# Tuning an antibody Fv against a clostridial YozE SAM-like protein

The target is a YozE SAM-like domain-containing protein from Clostridium, possibly just one domain of it.

Target sequence: MNRIILVDEKTTFRQWIVKSYLDNNPRGDLARDVLKDVNFPNTHDYSEMVDYLRYKKACKEAMDVFRSSYRTFAKLKGLD

Starting Fv: VH: QVQLVQSGGEVKKPGASVKVSCKASGYTITDYSTSWVRQAPGQGLEWMGWIFKRIDDDNYEQKFQGRVTMTTDTSTGTAYMELRSLTSDDTAVYYCARGDIDGLGGIDIWAFDVWGQGTTVTVSS VL: DIQLTQSPDSLAVSLGERATINCKSSQSLYHRSYKRSALAWYQQKPGQPPKLLIYWASTRASGVPDRFSGSGSGTDFTLTISSLQAEDVAVYYCQQSLTKSWTFGGGTKVDIK

This is the structural model for those sequences.
């Protein structure tokens, strides 16, 4: 682990995930999708983001990546 | 016309700071990343870092961490790079360069497609 | 960090002959989502900024003459100038964009023999 990025309480998942836009992995794929989608919710509400992804007909793999990424995000917020 | 126009050359003493400007024309500067790349006399290209203002992402190369600051003035479309605690090893031409990585221009190029003309910074005692 | 090694350091080629420049990466530059290698080539003439020639290893940038071509994948890449012209005298750099540190190779100087 080359560095630890802290997440303050005001940072939304959208703000956090888009910074992975250069990652060559599924989390990077999600980051690039979110970066290009101006309508992806900028919210603290997990359910709103899930509902949006279902509305956009995100596949199971995309939903799995979102849930995994959100779990990481939630853990990092607890460090502040 | 898409272009990047940089401020004029500067002569500095060791220990001083320099701030180079890079004005974007023909595009919205926050839609792209802006990198700074330097080239010492007779040497190759050295990436210093970037700023991607739309997502407030900045990333500096380790050797410059702590003495470089990159900023963007969105109202004027101008990027800035400030390098502090100059030594003679910092004598170089400094370039700004645009990176297209999010496809707002239609294609994810993942390269530096537009470059400024360069700014010569000379550090001498 | 990903290291890029260019070879040769300098090259002298007769007008109209083929020039070949190599770039080797310490790690694969293959991007799994774009299914292409994140490698660019730049030309820098004396007193000028670099100019983008090739991106995604083999895609020619707009306005670049078709005598310039890029090839390779993964770790081994080649820039070819099929028929060297006088205006092609320059230093050529490869650059990787797979990681956040978009780093350059050391450069290859191309001269006319």
């Amino acid at each position: 682990m080359n560095r630890i990025i802290l997440v303050d309480e005001k940072t939304t998942f959208r703000q956090w995930i888009v910074k992975s836009y250069l990652d060559n992995n599924p989390r990077g794929d999600l980051a690039r999708d979110v970066l290009k989608d101006v309508n992806f919710p900028n919210t603290h509400d997990y359910s709103e983001m899930v509902d949006y992804l279902r509305y956009k007909k995100a596949c199971k793999e995309a939903m799995d990546v979102f849930r995994s990424s959100y779990r990481t995000f939630a853990k990092l917020k607890g460090l502040d | 016309q898409v272009q990047l126009v940089q401020s004029g050359g500067e002569v500095k003493k060791p220990g001083a700071s320099v701030k180079v400007s890079c004005k974007a024309s023909g595009y919205t500067i926050t839609d792209y990343s802006t990198s700074w790349v330097r080239q010492a006399p007779g040497q190759g290209l050295e990436w210093m870092g970037w700023i991607f203002k739309r997502i407030d992402d900045d990333n500096y190369e380790q050797k410059f961490q702590g003495r470089v600051t990159m900023t963007t003035d969105t109202s004027t479309g101008t990027a800035y790079m400030e390098l502090r605690s100059l030594t003679s090893d910092d004598t170089a031409v400094y370039y700004c360069a645009r990176g297209d990585i999010d496809g707002l221009g239609g294609i994810d190029i993942w390269a530096f497609d537009v470059w400024g003309q360069g700014t010569t910074v000379t550090v001498s005692s | 960090d990903i290291q890029l090694t260019q070879s040769p350091d300098s090259l002298a080629v007769s007008l109209g002959e083929r020039a070949t420049i190599n770039c080797k990466s310490s790690q694969s530059l293959y991007h799994r989502s774009y299914k292409r290698s994140a490698l660019a080539w730049y030309q820098q003439k004396p007193g000028q900024p670099p100019k983008l020639l090739i991106y995604w290893a083999s895609t020619r940038a707009s306005g670049v003459p078709d005598r310039f071509s890029g090839s390779g994948s993964g770790t081994d890449f080649t820039l070819t100038i099929s028929s060297l012209q006088a205006e092609d005298v320059a230093v050529y750099y490869c650059q990787q964009s797979l990681t956040k540190s978009w780093t350059f190779g050391g450069g290859t100087k191309v001269d006319i023999k």

The Fv sat over the helix-and-loop stretch from Val18 to Pro26 and reached the helical residues Asp29 and Lys36. Heavy- and light-chain residues carry the prefixes H: and L:, numbered sequentially along each chain; unprefixed residues are the target's. All structures and binding effects here came from computation, not experiment. Each variant was compared with its parent, the best design up to that point.

## H:Asp108 to Tyr

H:Asp108, in CDR-H3, formed a salt bridge with Lys36. The predicted effect of tyrosine on binding was neutral, and the parent stayed. The ring packed on Lys36, perhaps making up for the lost charge pair.

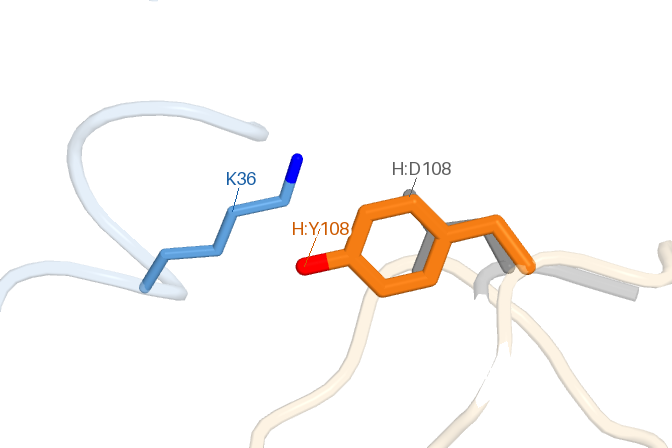
H:Asp108 to Tyr beside Lys36, with the old side chain gray, the new one orange and target residues blue. These views use one predicted model apiece and draw its polar contacts as dashes; the text counts only contacts that most of the models share.

## H:Ile55 to Leu and H:Asp56 to Asn

In CDR-H2, H:Ile55 packed on Val18 and Tyr21, while H:Asp56 grazed Lys19. These swaps presumably made the Fv a weaker binder, and were dropped. The variant could not be placed reliably, leaving the cause unclear.

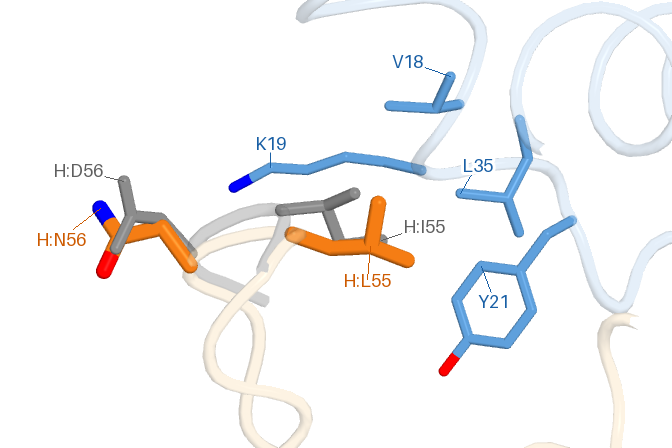
H:Ile55 to Leu and H:Asp56 to Asn, with Val18, Lys19, Tyr21 and Leu35.

## L:His31 to Gln

L:His31, in CDR-L1, lay against Asn24. The glutamine variant was predicted to bind more tightly and became the parent. Its amide hydrogen-bonded to Asn24 while keeping the packing, and L:Ser33 gained a hydrogen bond to Arg32. A flexible polar side chain may have let the loop settle better.

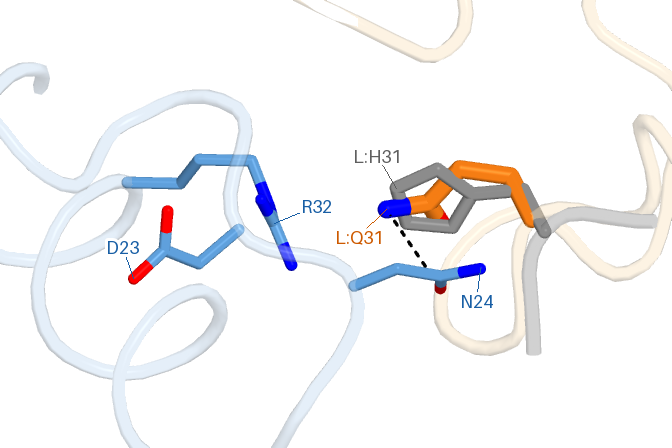
L:His31 to Gln, with Asp23, Asn24 and Arg32.

## L:Tyr34 to Gln and L:Lys100 to Phe

L:Tyr34 packed on Arg32 and hydrogen-bonded to Lys36. L:Lys100, in CDR-L3, bonded to the Lys19 backbone and rested on Tyr21 and Leu22. The computed verdict was a large loss, so the parent stood. Neither replacement held a steady contact, and L:Gln31 lost its packing on Asn24. Either swap could have been responsible.

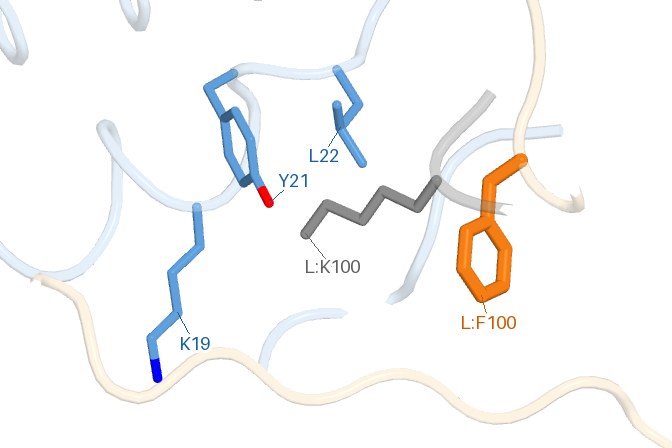
L:Lys100 to Phe, with Lys19, Tyr21 and Leu22.

## H:Phe52 to Trp and H:Asp102 to Thr

H:Phe52, in CDR-H2, packed on Tyr21, and H:Asp102, in CDR-H3, on Leu35 and Lys36. Together the swaps were expected to improve binding, and both were carried forward. The larger indole spanned Tyr21 and Leu35, while threonine kept only the Leu35 contact. Both plausibly suited that hydrophobic surface, though their contributions could not be separated.

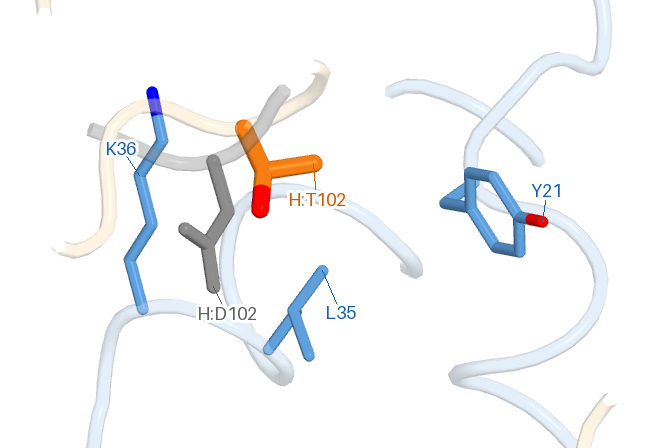
H:Asp102 to Thr, with Tyr21, Leu35 and Lys36.

## L:Lys100 to Tyr

L:Lys100 still touched Tyr21, Leu22 and the Lys19 backbone. With tyrosine, the Fv gained predicted affinity and became the new parent. L:Tyr100 packed on Arg3, Tyr21 and Leu22, and hydrogen-bonded to Asp23 and the backbone of Lys19, Ser20, Leu22 and Asp23. H:Asp57 also gained a salt bridge with Arg3. A ring bearing a hydroxyl probably matched a niche that was both greasy and lined with backbone polar groups.

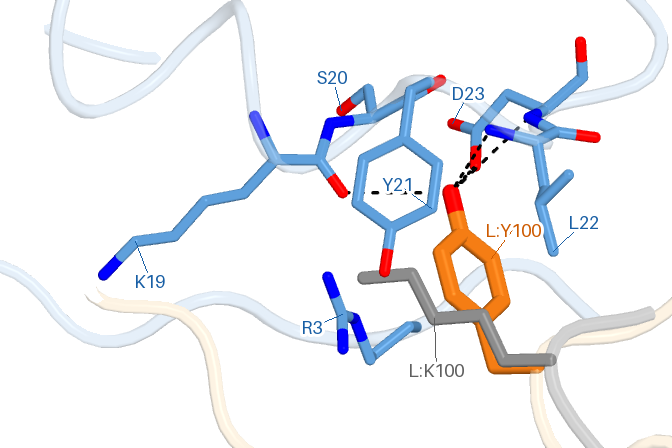
L:Lys100 to Tyr, with Arg3 and Lys19 through Asp23.

## H:Trp110 to Arg

H:Trp110, in CDR-H3, packed on Leu22. The modelled effect of arginine was a sharp reduction in binding, and it was discarded. It still reached Leu22, but put positive charge near Arg32, and the H:Asp108 salt bridge disappeared. Repulsion and the missing indole likely both hurt.

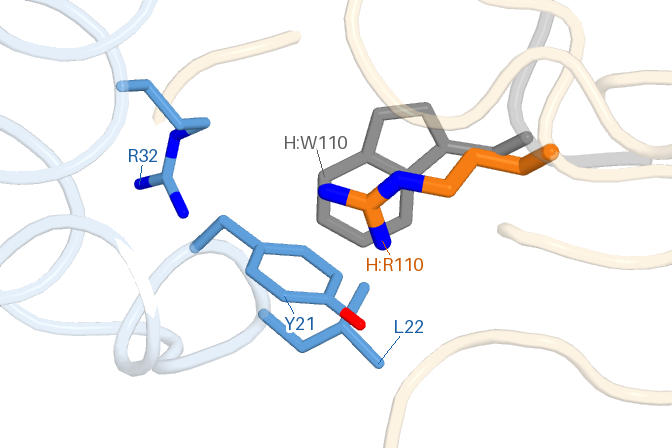
H:Trp110 to Arg, with Tyr21, Leu22 and Arg32.

## H:Ile55 to Trp

H:Ile55 sat against Val18 and Tyr21. Tryptophan presumably left the Fv far inferior to the parent, which was kept. No dependable binding pose emerged, so crowding by the indole is only a guess.

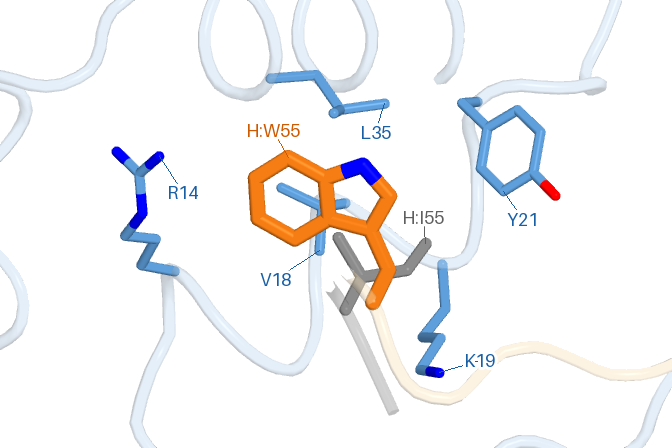
H:Ile55 to Trp, with Arg14, Val18, Lys19, Tyr21 and Leu35.

## H:Asp56 to Ser

H:Asp56 now made a backbone hydrogen bond to Lys19. The serine variant was computed to bind less tightly and was set aside. The bond survived, but H:Arg54 came close to Arg14. The aspartate may have been offsetting positive charge nearby.

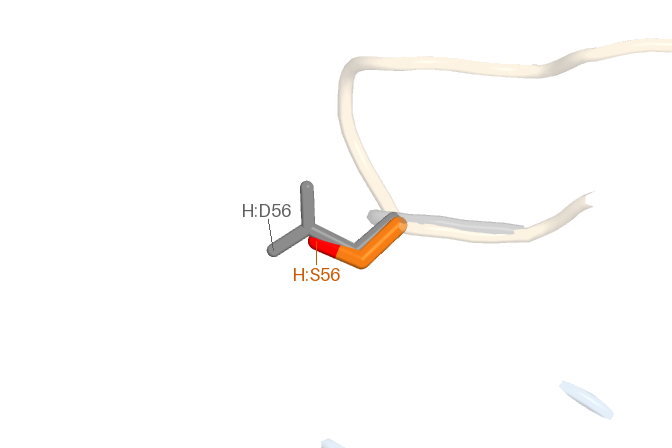
H:Asp56 to Ser, with no target residue near enough to be drawn.

## H:Ile55 to Pro and L:Tyr100 to Lys

H:Ile55 covered Val18 and Tyr21, and L:Tyr100 engaged Arg3 and Lys19 through Asp23. This pair came out as a heavy predicted loss and went no further. Proline packed on Val18, Tyr21 and Leu35, but the pose shifted. Lysine brought like charge near Arg3, whose salt bridge with H:Asp57 broke. Both swaps may have contributed.

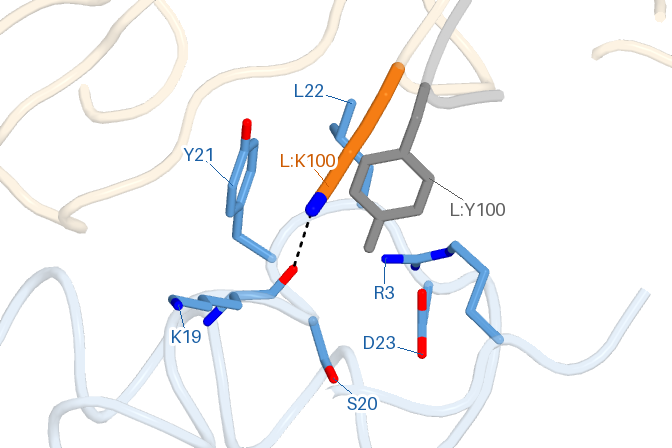
L:Tyr100 to Lys, with Arg3 and Lys19 through Asp23.

## H:Asp57 to Tyr

H:Asp57, in CDR-H2, paired with Arg3 and hydrogen-bonded to Tyr21. Tyrosine was expected to weaken binding greatly, and the parent stayed. The ring lay on Lys19 instead, while H:Trp50, H:Ile55 and H:Asp56 each lost a contact. Removing the carboxylate apparently unseated its neighbours too.

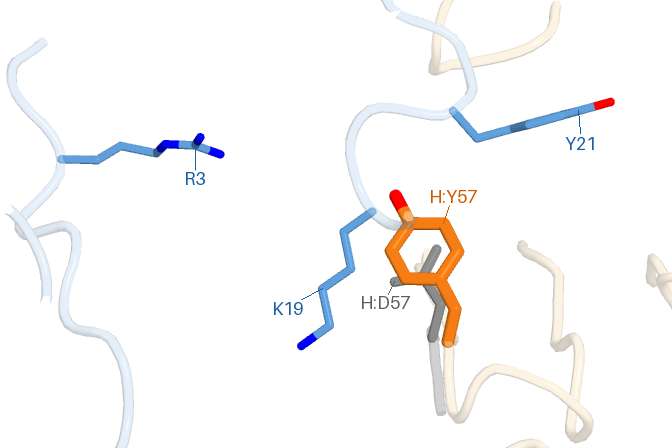
H:Asp57 to Tyr, with Arg3, Lys19 and Tyr21.

## L:Ser33 to Arg

L:Ser33, in CDR-L1, hydrogen-bonded to Asp29 and Arg32. The arginine variant roughly kept the parent's predicted affinity and was not adopted. It formed salt bridges with Asp29 and Asp33, but repulsion from Arg32 may have cancelled the benefit.

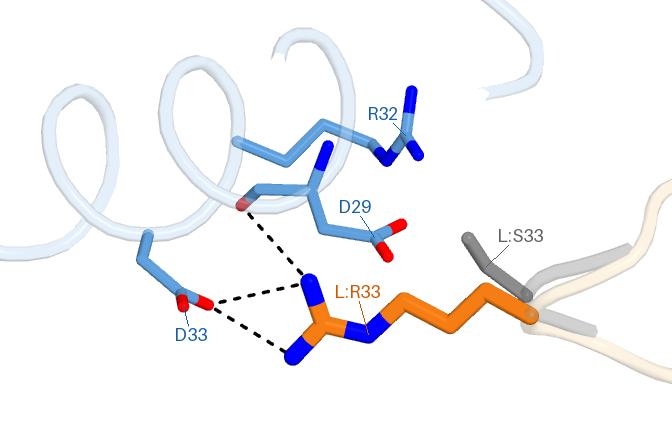
L:Ser33 to Arg, with Asp29, Arg32 and Asp33.

## H:Trp52 to Met

H:Trp52 bridged Tyr21 and Leu35. The computed effect of methionine was a reduction in binding, so tryptophan remained. Methionine only brushed Tyr21, and L:Tyr100 lost its packing there. A slim, flexible chain probably could not replace the broad ring.

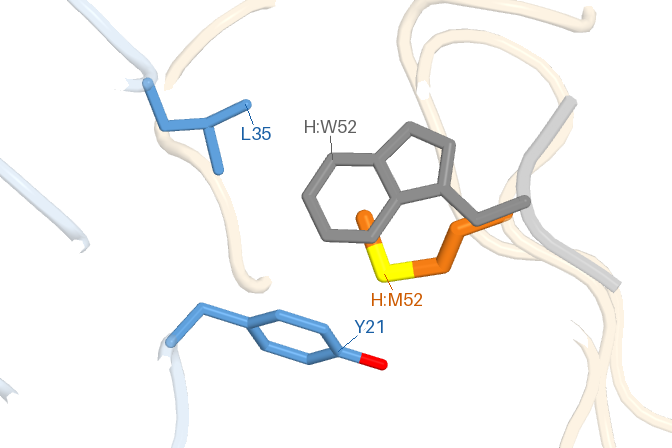
H:Trp52 to Met, with Tyr21 and Leu35.

## H:Leu104 to Glu and L:Tyr100 to Thr

H:Leu104, in CDR-H3, had no lasting target contact, whereas L:Tyr100 lay between Arg3 and the Lys19 to Asp23 stretch. The swaps presumably made binding poorer, and neither was kept. Glutamate found no steady partner, and threonine touched only Leu22. The lost tyrosine contacts were the likelier cause, though this was not isolated.

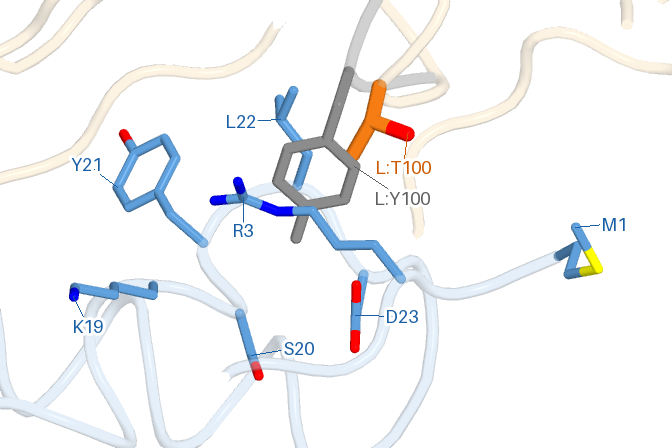
L:Tyr100 to Thr, with Met1, Arg3 and Lys19 through Asp23.

## L:Gln31 to His and L:Tyr100 to Lys

L:Gln31 held Asn24, and L:Tyr100 held Arg3 and Lys19 through Asp23. Restoring both starting residues gave a variant predicted to bind far less tightly, and it was dropped. Histidine also hydrogen-bonded to Asn24 here, so that bond alone hardly explained glutamine's earlier advantage. Lysine missed Ser20 and Asp23, and the links from L:Ser33 to Arg32 and H:Asp57 to Arg3 vanished, consistent with undoing both earlier gains.

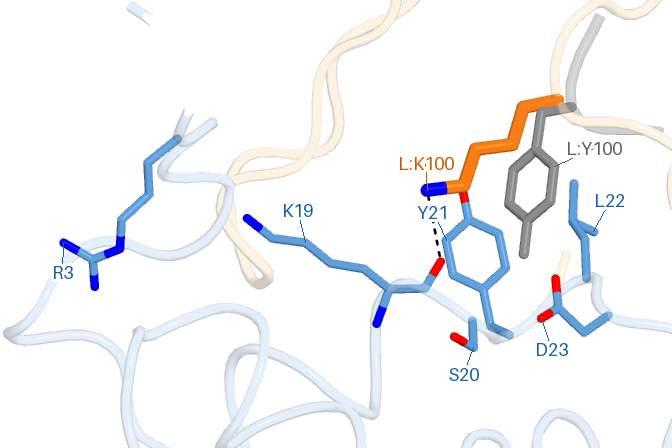
L:Tyr100 to Lys, shown with Arg3 and Lys19 through Asp23.

## H:Ile55 to Val

H:Ile55 touched both Val18 and Tyr21. For valine, the modelled verdict was a large loss, and isoleucine stayed. Shorter by a carbon, valine reached only Val18, and L:Tyr100 lost contact with Lys19, Ser20 and Tyr21. The fit here seemed to depend on precise shape.

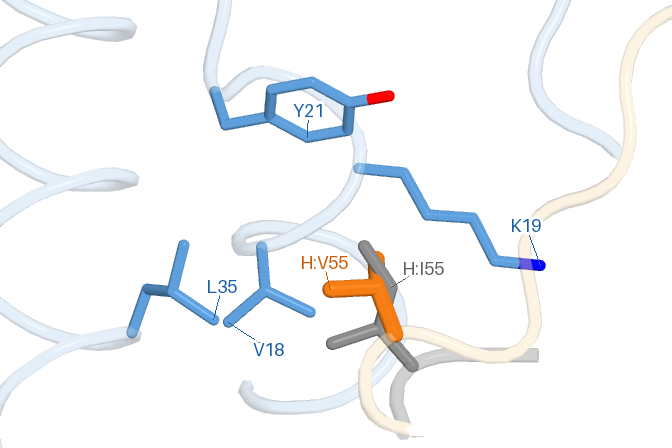
H:Ile55 to Val, with Val18, Lys19, Tyr21 and Leu35.

## H:Trp52 to Tyr and L:Tyr100 to Gly

H:Trp52 and L:Tyr100 both packed on Tyr21, the former also reaching Leu35 and the latter Arg3 and the Leu22 loop. The swaps were expected to weaken binding severely and were discarded. H:Tyr52 kept Tyr21 but lost Leu35, and glycine scarcely met Leu22. Lost packing at either position could have been to blame.

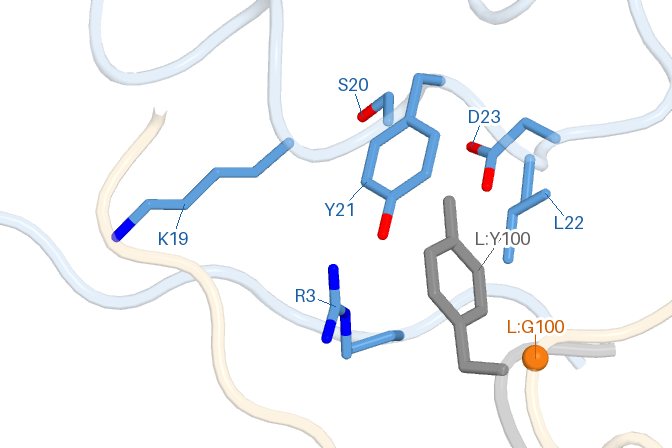
L:Tyr100 to Gly, with Arg3 and Lys19 through Asp23.

## H:Asp57 to Ser

H:Asp57 linked Arg3 and Tyr21. The serine variant lost much predicted affinity, leaving the parent in place. Serine made only glancing contact with Tyr21, and H:Trp50 lost its hydrogen bond there. Since small and large neutral replacements both fared badly, the carboxylate itself probably mattered.

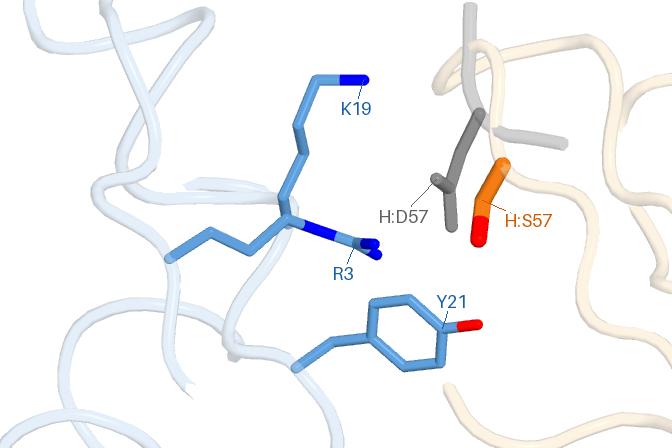
H:Asp57 to Ser, with Arg3, Lys19 and Tyr21.

## The resulting design

The best design combined L:His31 to Gln, H:Phe52 to Trp, H:Asp102 to Thr and L:Lys100 to Tyr. It was predicted to bind far better than the start, with moderate confidence in the modelled interface.

Final Fv: VH: QVQLVQSGGEVKKPGASVKVSCKASGYTITDYSTSWVRQAPGQGLEWMGWIWKRIDDDNYEQKFQGRVTMTTDTSTGTAYMELRSLTSDDTAVYYCARGDITGLGGIDIWAFDVWGQGTTVTVSS VL: DIQLTQSPDSLAVSLGERATINCKSSQSLYQRSYKRSALAWYQQKPGQPPKLLIYWASTRASGVPDRFSGSGSGTDFTLTISSLQAEDVAVYYCQQSLTYSWTFGGGTKVDIK

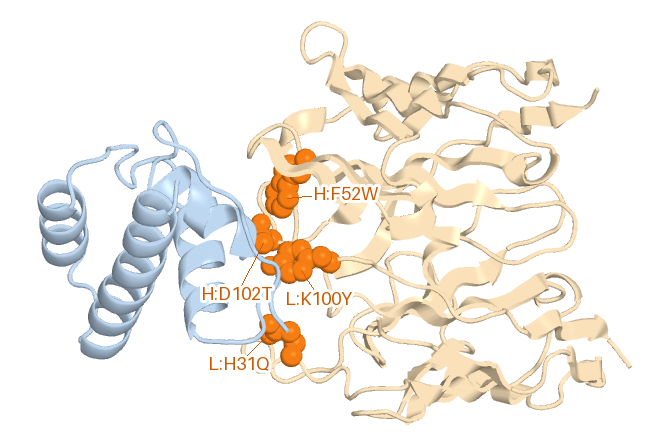
The whole final complex, with the target pale blue, the binder pale orange and side chains that differ from the start as orange spheres.

## What this target wants from a binder

The predictions favor hydrophobic enclosure of Tyr21 and Leu22, using H:Trp50, H:Ile101 and H:Trp110, a broad aromatic at H:52 that also reaches Leu35, and isoleucine at H:55 against Val18. They favor tyrosine at L:100, where it can both pack and hydrogen-bond to the target's backbone.

Around that core, they favor aspartate at H:57 for Arg3 and Tyr21, aspartate over serine at H:56, and glutamine at L:31 for Asn24. H:108 and L:33 appeared more forgiving, accepting tyrosine and arginine respectively without predicted gain.

The changes to avoid, on these predictions, are resizing H:55, neutralizing H:57, trimming the rings at H:52 or L:100, and adding positive charge near Arg3 or Arg32 without an acidic partner.